The binder covers a mixed surface on a DUF3024 domain-containing protein from Guyparkeria: a patch of prolines and leucines, a loop bearing a methionine and an arginine, and a phenylalanine near the C-terminus with acidic residues close by.

Target sequence: MAWNELDRRRAERQVADFVESRRPPVALREQLDIGYRLDGREIELFEFRRSMRGHRIEEDFARLVYVMSRSVWKLYWKPSGARWRRYSPMPEAARLEALLQEIDEDPNACFFG

Starting minibinder, 77 residues: NELERRLLELAEQLRALPPGDERAIPLIQEFAAVGRALAAEPDFDELPNARGYESWPDGSSELSKEPRAHAYALARQ

Here is the predicted structure of the unmutated complex.
Amino acid sequence: MAWNELDRRRAERQVADFVESRRPPVALREQLDIGYRLDGREIELFEFRRSMRGHRIEEDFARLVYVMSRSVWKLYWKPSGARWRRYSPMPEAARLEALLQEIDEDPNACFFG
Amino acid sequence: NELERRLLELAEQLRALPPGDERAIPLIQEFAAVGRALAAEPDFDELPNARGYESWPDGSSELSKEPRAHAYALARQ
Repeated sequence: MAWNELDRRRAERQVADFVESRRPPVALREQLDIGYRLDGREIELFEFRRSMRGHRIEEDFARLVYVMSRSVWKLYWKPSGARWRRYSPMPEAARLEALLQEIDEDPNACFFG
Repeated sequence: NELERRLLELAEQLRALPPGDERAIPLIQEFAAVGRALAAEPDFDELPNARGYESWPDGSSELSKEPRAHAYALARQ
């Protein structure tokens, strides 16, 4: 099972490109935006928003974890106010792109809404 | 409350727009500004709908649903 620096750089590039493609227009980003964090083999996607009182709120909505022993990425989501749960419609895939496409299409309104 | 009525009006105007319509941008910006003004009123926490306003723009209330949906629909342009 191979996970090296090149694999990490590829994963980060893929998620960064995905996030950039889904960010709201620049004019709206002070009110609503998205971002990511990569730490080791774990990616978290975050929504940034500004409350009516003006407070900056950060809320993670997706978690992708690479499992070396099985050579797959696992996908988790966070139901309203809840702990991380396995994303049962597509809980894992061999390629990160497949999970990012599922998040993008969001057929079950679990990520964007 | 006049500010509350304006928020409802903006939500209705957004509902009337197709997804991805750039005319939503100024409406969303006004929604945020009016919401900020409403939240600055001394009795904001006493309003019947205060909980719904505080969750903007997370989509958890009927008021916040339209701005959030349009913002993400514009991203897909």

Nothing here is assayed; all structures and effects on binding are a model's predictions. Each round edits the best design so far, the template.

## Round 1: Tyr72Arg

Tyr72, on binder helix 4, lies against target Leu32, Ile34 and Phe112 and hydrogen-bonds to Glu47. Swapped into the template, Tyr72Arg is predicted to impair binding severely. Arginine pairs with Glu47, but the pose shifts and binder Arg68 and Glu54 lose their salt bridges. In this setting, the two arginines may compete for Glu47.

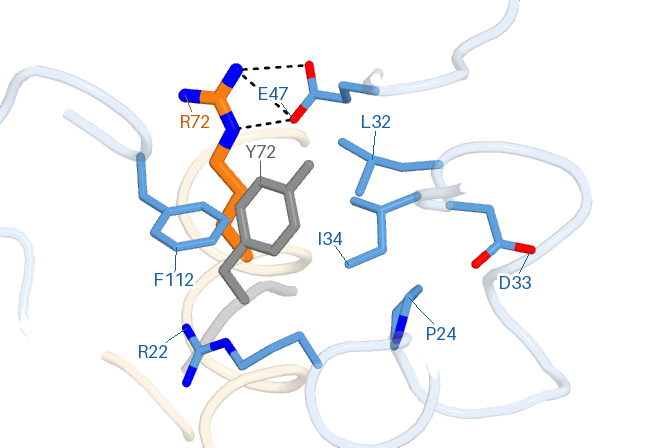
Tyr72Arg, old side chain gray and new orange, with target residues including Leu32, Glu47 and Phe112 in blue. The close-ups each come from a single predicted structure, whose polar contacts are dashed; the text counts only contacts that most of the models share.

## Round 2: Ile28Leu

Binder Ile28, on helix 2, touches the target's Leu28. Following Ile28Leu, modelled binding is much weaker. That contact survives, but binder Ile25 leaves the same leucine and Gln29 loses its hydrogen bond to the backbone of target Ala27. Moving the side chain's branch point seems to unsettle the neighbours.

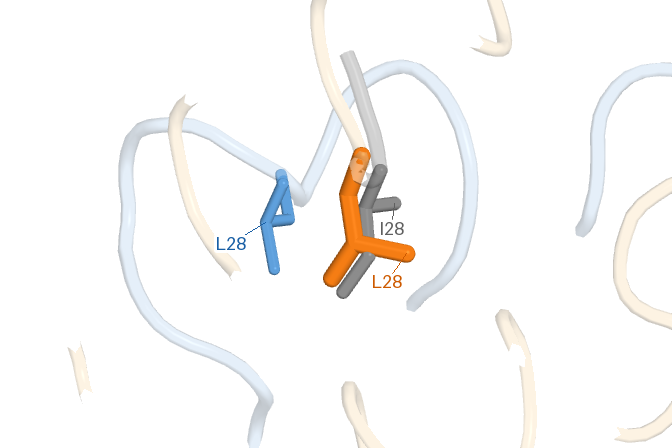
Ile28Leu beside target Leu28.

## Round 3: Phe44Asp/Asp58Leu

In the binder's loops, Phe44 rests on target Arg53 and Asp58 on target Arg49. If Phe44Asp/Asp58Leu is made, binding is likely to be far poorer. Neither replacement finds a steady partner, and binder Ile25, Phe31 and Ala39 also lose contacts. The cost cannot be divided between the swaps.

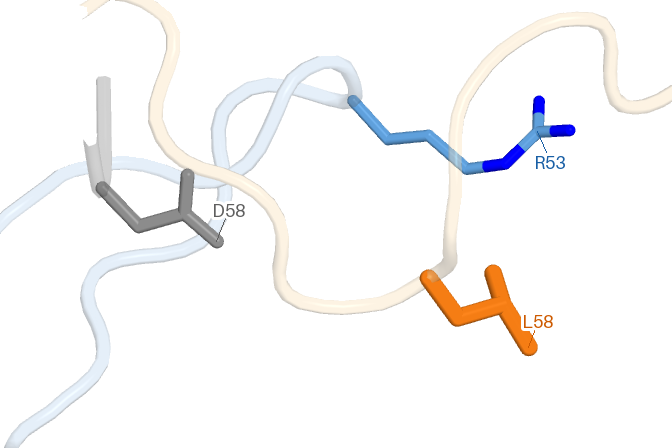
Asp58Leu with target Arg53, the old binder laid onto the new pose.

## Round 4: Pro57Phe

Pro57, on binder helix 3, meets target Leu32 and Arg49. The Pro57Phe variant is expected to gain affinity, and becomes the template. The ring settles on target Ser51 and Met52, while binder Leu38 and Phe44 also reach Met52 as Phe31 leaves it. Better enclosure of this flexible, nonpolar side chain plausibly explains the gain.

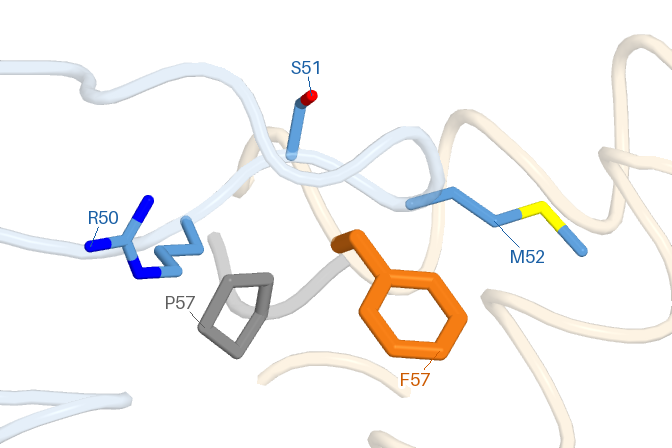
Pro57Phe with target Ser51 and Met52, the old binder laid onto the new pose.

## Round 5: Asp58Pro

The backbone of binder Asp58 now hydrogen-bonds to target Arg49. Put into the template, Asp58Pro impairs computed binding. Proline only grazes target Glu47, and neighbouring Phe57 comes off target Ser51 and Met52. With a constrained backbone and no amide hydrogen, proline probably reshapes the loop that positions Phe57.

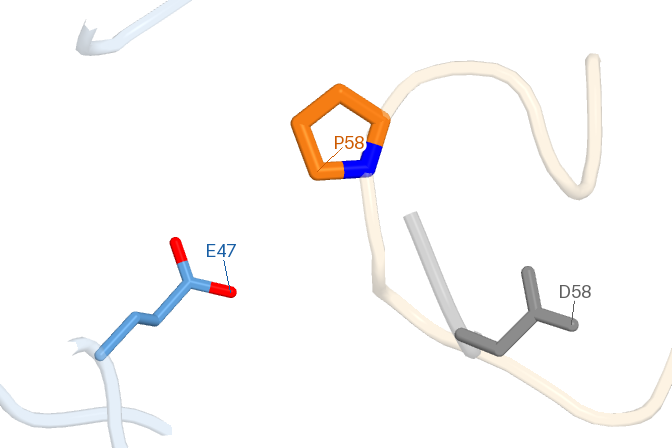
Asp58Pro with target Glu47, the old binder laid onto the new pose.

## Round 6: Arg68Asn

Binder Arg68, on helix 4, forms a salt bridge with target Glu47, touches Leu32 and Phe112, and hydrogen-bonds to the backbone of Phe111 and Phe112. Following Arg68Asn, the design is predicted to bind more weakly. Asparagine keeps only Leu32, presumably because it lacks the reach and charge for the rest.

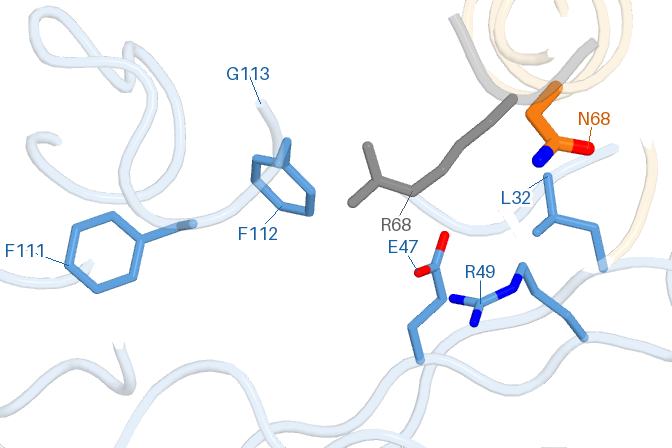
Arg68Asn with target Leu32, Glu47, Phe111 and Phe112.

## Round 7: Phe57Val

Binder Phe57 covers target Ser51 and Met52. With Phe57Val, binding is expected to be poorer. Valine touches the target's Ser51 and Ile57 and makes a backbone hydrogen bond to Arg49, but misses Met52, suggesting that reaching the methionine matters.

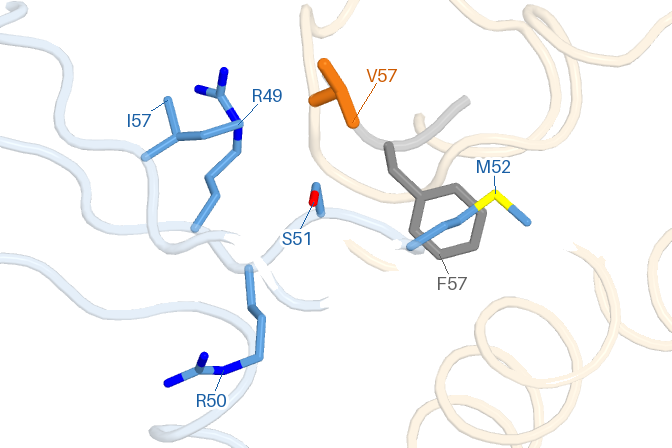
Phe57Val with target Arg49, Ser51, Met52 and Ile57.

## Round 8: Ile25Val

On binder helix 2, Ile25 spans target Pro25 and Leu28. The Ile25Val variant is predicted to keep about the template's affinity, and is not adopted. Valine, one carbon smaller, holds only Leu28, so the proline contact looks dispensable from here.

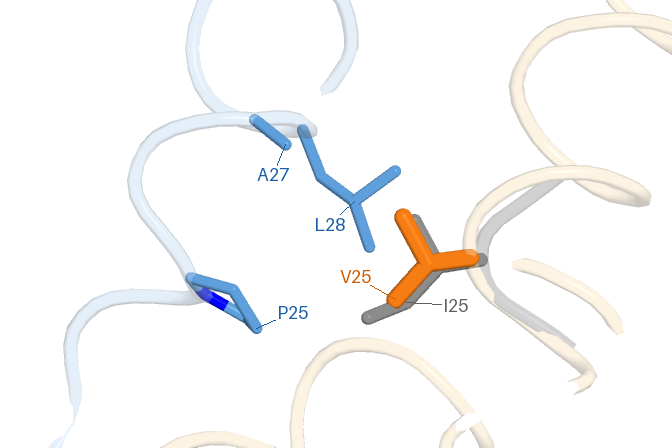
Ile25Val with target Pro25, Ala27 and Leu28.

## Round 9: Phe44Asp/Phe57Leu

Binder Phe44 and Phe57 share target Met52 and also touch Arg53 and Ser51, respectively. Swapped in together, Phe44Asp/Phe57Leu sharply impairs predicted binding. The binder cannot be placed reliably, leaving no contacts to interpret. Stripping both rings from the methionine is a plausible cause.

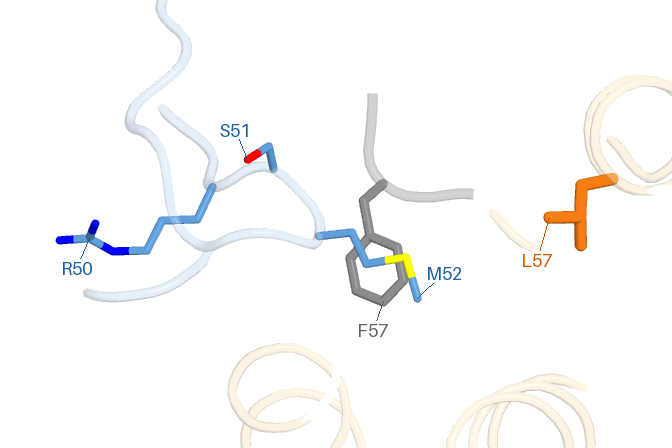
Phe57Leu with target Ser51 and Met52, the variant laid onto the template's pose.

## Round 10: Tyr72Met

Binder Tyr72 now touches target Pro24 as well as Leu32, Ile34 and Phe112, and still hydrogen-bonds to Glu47. Following Tyr72Met, modelled binding is about as strong as before, and tyrosine stays. Methionine retains just Leu32 and Phe112, implying that neither the ring nor its hydroxyl is essential.

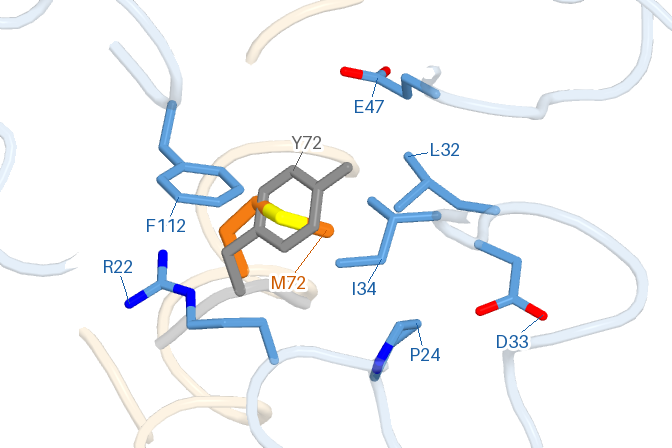
Tyr72Met with target Pro24, Leu32, Ile34, Glu47 and Phe112.

## Round 11: Gly52Glu/Tyr72Arg

Gly52, on binder helix 3, has no steady partner, while Tyr72 sits among target Pro24, Leu32, Ile34, Glu47 and Phe112. If Gly52Glu/Tyr72Arg is made, binding is expected to be better, and both swaps enter the template.

This time Arg72 lies on target Phe112 and hydrogen-bonds to the backbone of Asp104, leaving Glu47 to binder Arg68. Binder Ala71 picks up target Leu32, while Glu52 makes no lasting contact. The contrast with round 1 could reflect Phe57, a helix steadied by replacing glycine, or both; neither new swap can take sole credit.

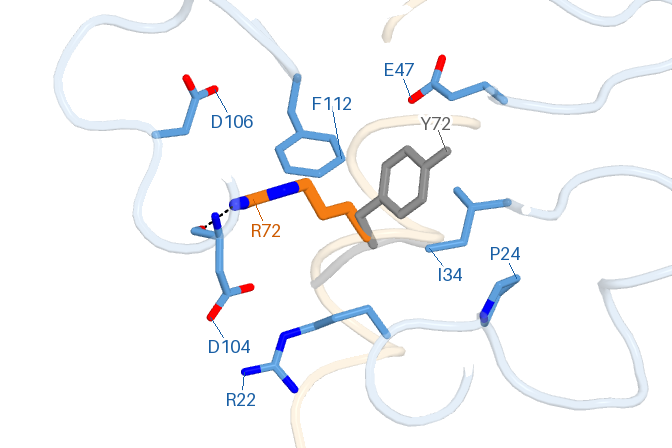
Tyr72Arg with target Glu47, Asp104 and Phe112.

## Round 12: Leu38Met/Phe44Trp

Binder Leu38, on helix 2, and Phe44 both contact target Met52, and Phe44 also meets Arg53. The Leu38Met/Phe44Trp variant roughly keeps the template's computed affinity and is not carried forward. Both replacements still touch Met52, though tryptophan misses Arg53, so other bulky hydrophobic residues seem acceptable here.

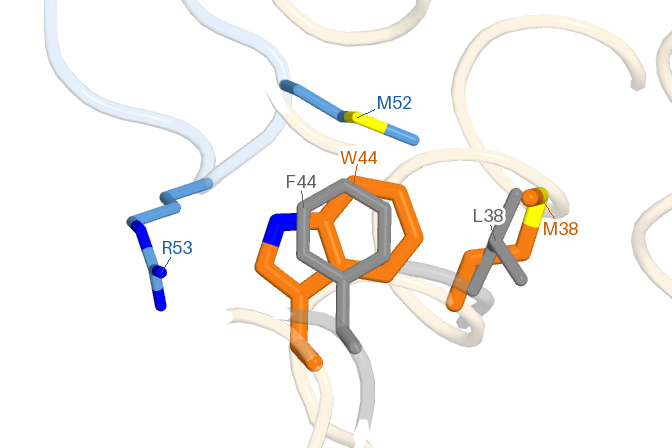
Leu38Met/Phe44Trp with target Met52 and Arg53.

## Round 13: Phe57Ile/Leu74Arg

Binder Phe57 lies on target Ser51 and Met52, its backbone bonded to Arg49, while Leu74 on helix 4 touches target Pro25. Introduced into the template, Phe57Ile/Leu74Arg greatly impairs predicted binding. No trustworthy pose emerges. Losing the ring, putting charge against the proline, or both could be responsible.

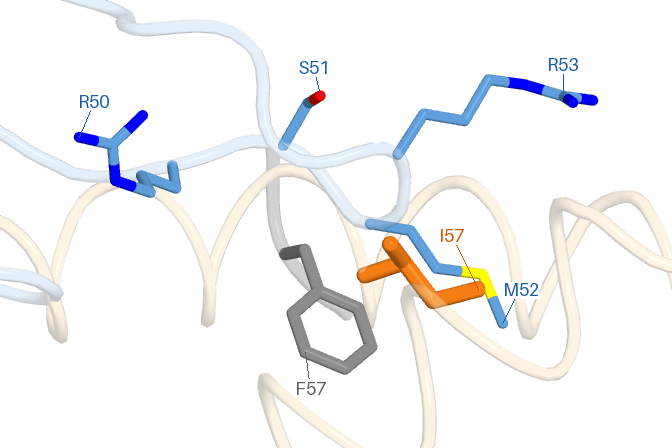
Phe57Ile with target Ser51 and Met52, the variant laid onto the template's pose.

## Round 14: Arg68Trp

Binder Arg68 pairs with target Glu47 but sits near the like-charged Arg49. Following Arg68Trp, the design is modelled to bind more weakly. Tryptophan lies against target Gln31, Leu32 and Arg49, while binder Arg72 leaves Phe112 and approaches Arg49. The added packing apparently cannot replace the salt bridge.

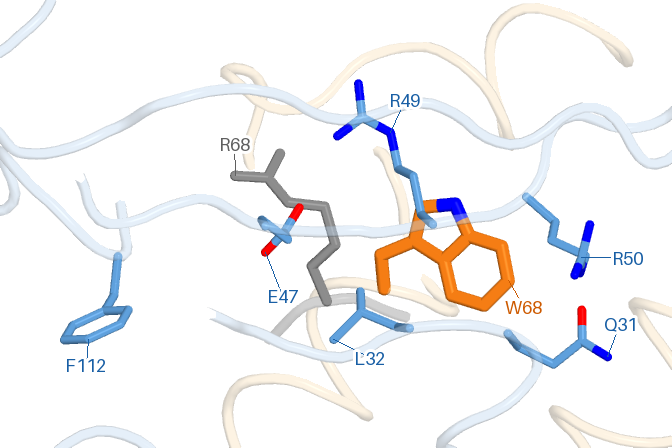
Arg68Trp with target Gln31, Leu32, Glu47 and Arg49.

## Round 15: Phe44Val/Arg76Met

Binder Phe44 covers target Met52 and Arg53; Arg76, on helix 4, forms a salt bridge with target Asp104 near the positive Arg22. With Phe44Val/Arg76Met, binding is expected to be far poorer. Valine merely brushes Arg53, and methionine rests on Arg22 without the salt bridge. Either loss could account for the drop.

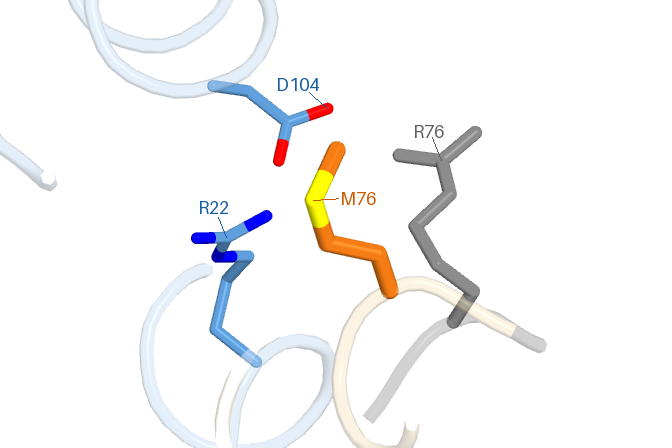
Arg76Met with target Arg22 and Asp104.

## Round 16: Glu66Val

Glu66, on binder helix 4, makes no steady contact with the target. The Glu66Val variant is predicted to gain affinity, and is kept. Valine has no partner either, although binder Arg68 regains packing and a backbone hydrogen bond with target Phe112, while binder Asp58 loses its bond to target Arg49. The effect appears indirect, and the contacts do not establish its cause.

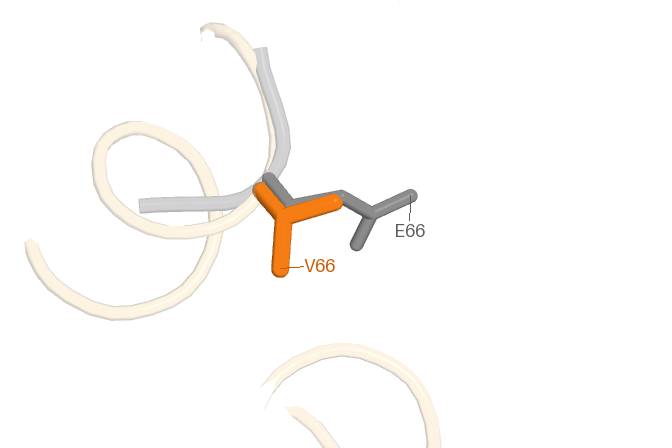
Glu66Val, with no target residue near enough to draw.

## What the target wants

The best design carries Gly52Glu/Pro57Phe/Glu66Val/Tyr72Arg and is predicted to bind far better than the start, with a confidently modelled interface.

Final sequence: NELERRLLELAEQLRALPPGDERAIPLIQEFAAVGRALAAEPDFDELPNAREYESWFDGSSELSKVPRAHARALARQ

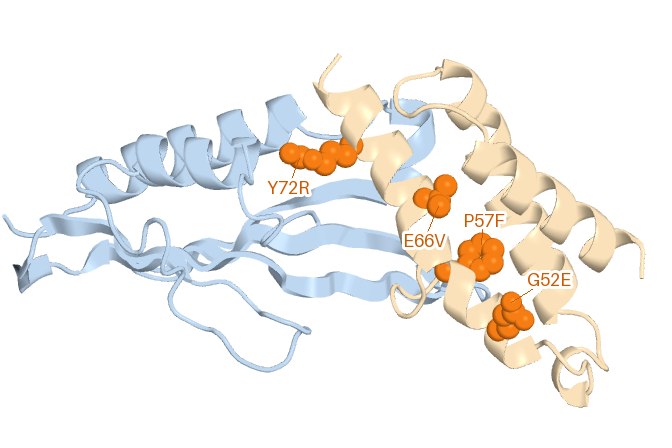
The final complex, target pale blue and binder pale orange, with changed side chains as orange spheres.

The predictions favor a hydrophobic enclosure for target Met52, with phenylalanine at binder position 57 and bulky nonpolar residues at 38 and 44. Binder Asp45 and Glu54 supply negative charge for the adjacent target Arg53, though neither is varied. Against target Leu28, position 28 prefers isoleucine to leucine, while 25 tolerates valine.

On helix 4, they favor arginine at 68 for target Glu47 and the backbone of Phe111 and Phe112. Position 72 accepts tyrosine, methionine or, depending on context, arginine, each touching Phe112. Glu52 and Val66 accompany gains without steady contacts of their own.

The swaps to avoid are valine at 57, proline at 58 and neutral residues at 68. Removing the ring at 44, charging Leu74 or giving up Arg76's salt bridge with target Asp104 also looks risky, although each is tried only alongside another swap.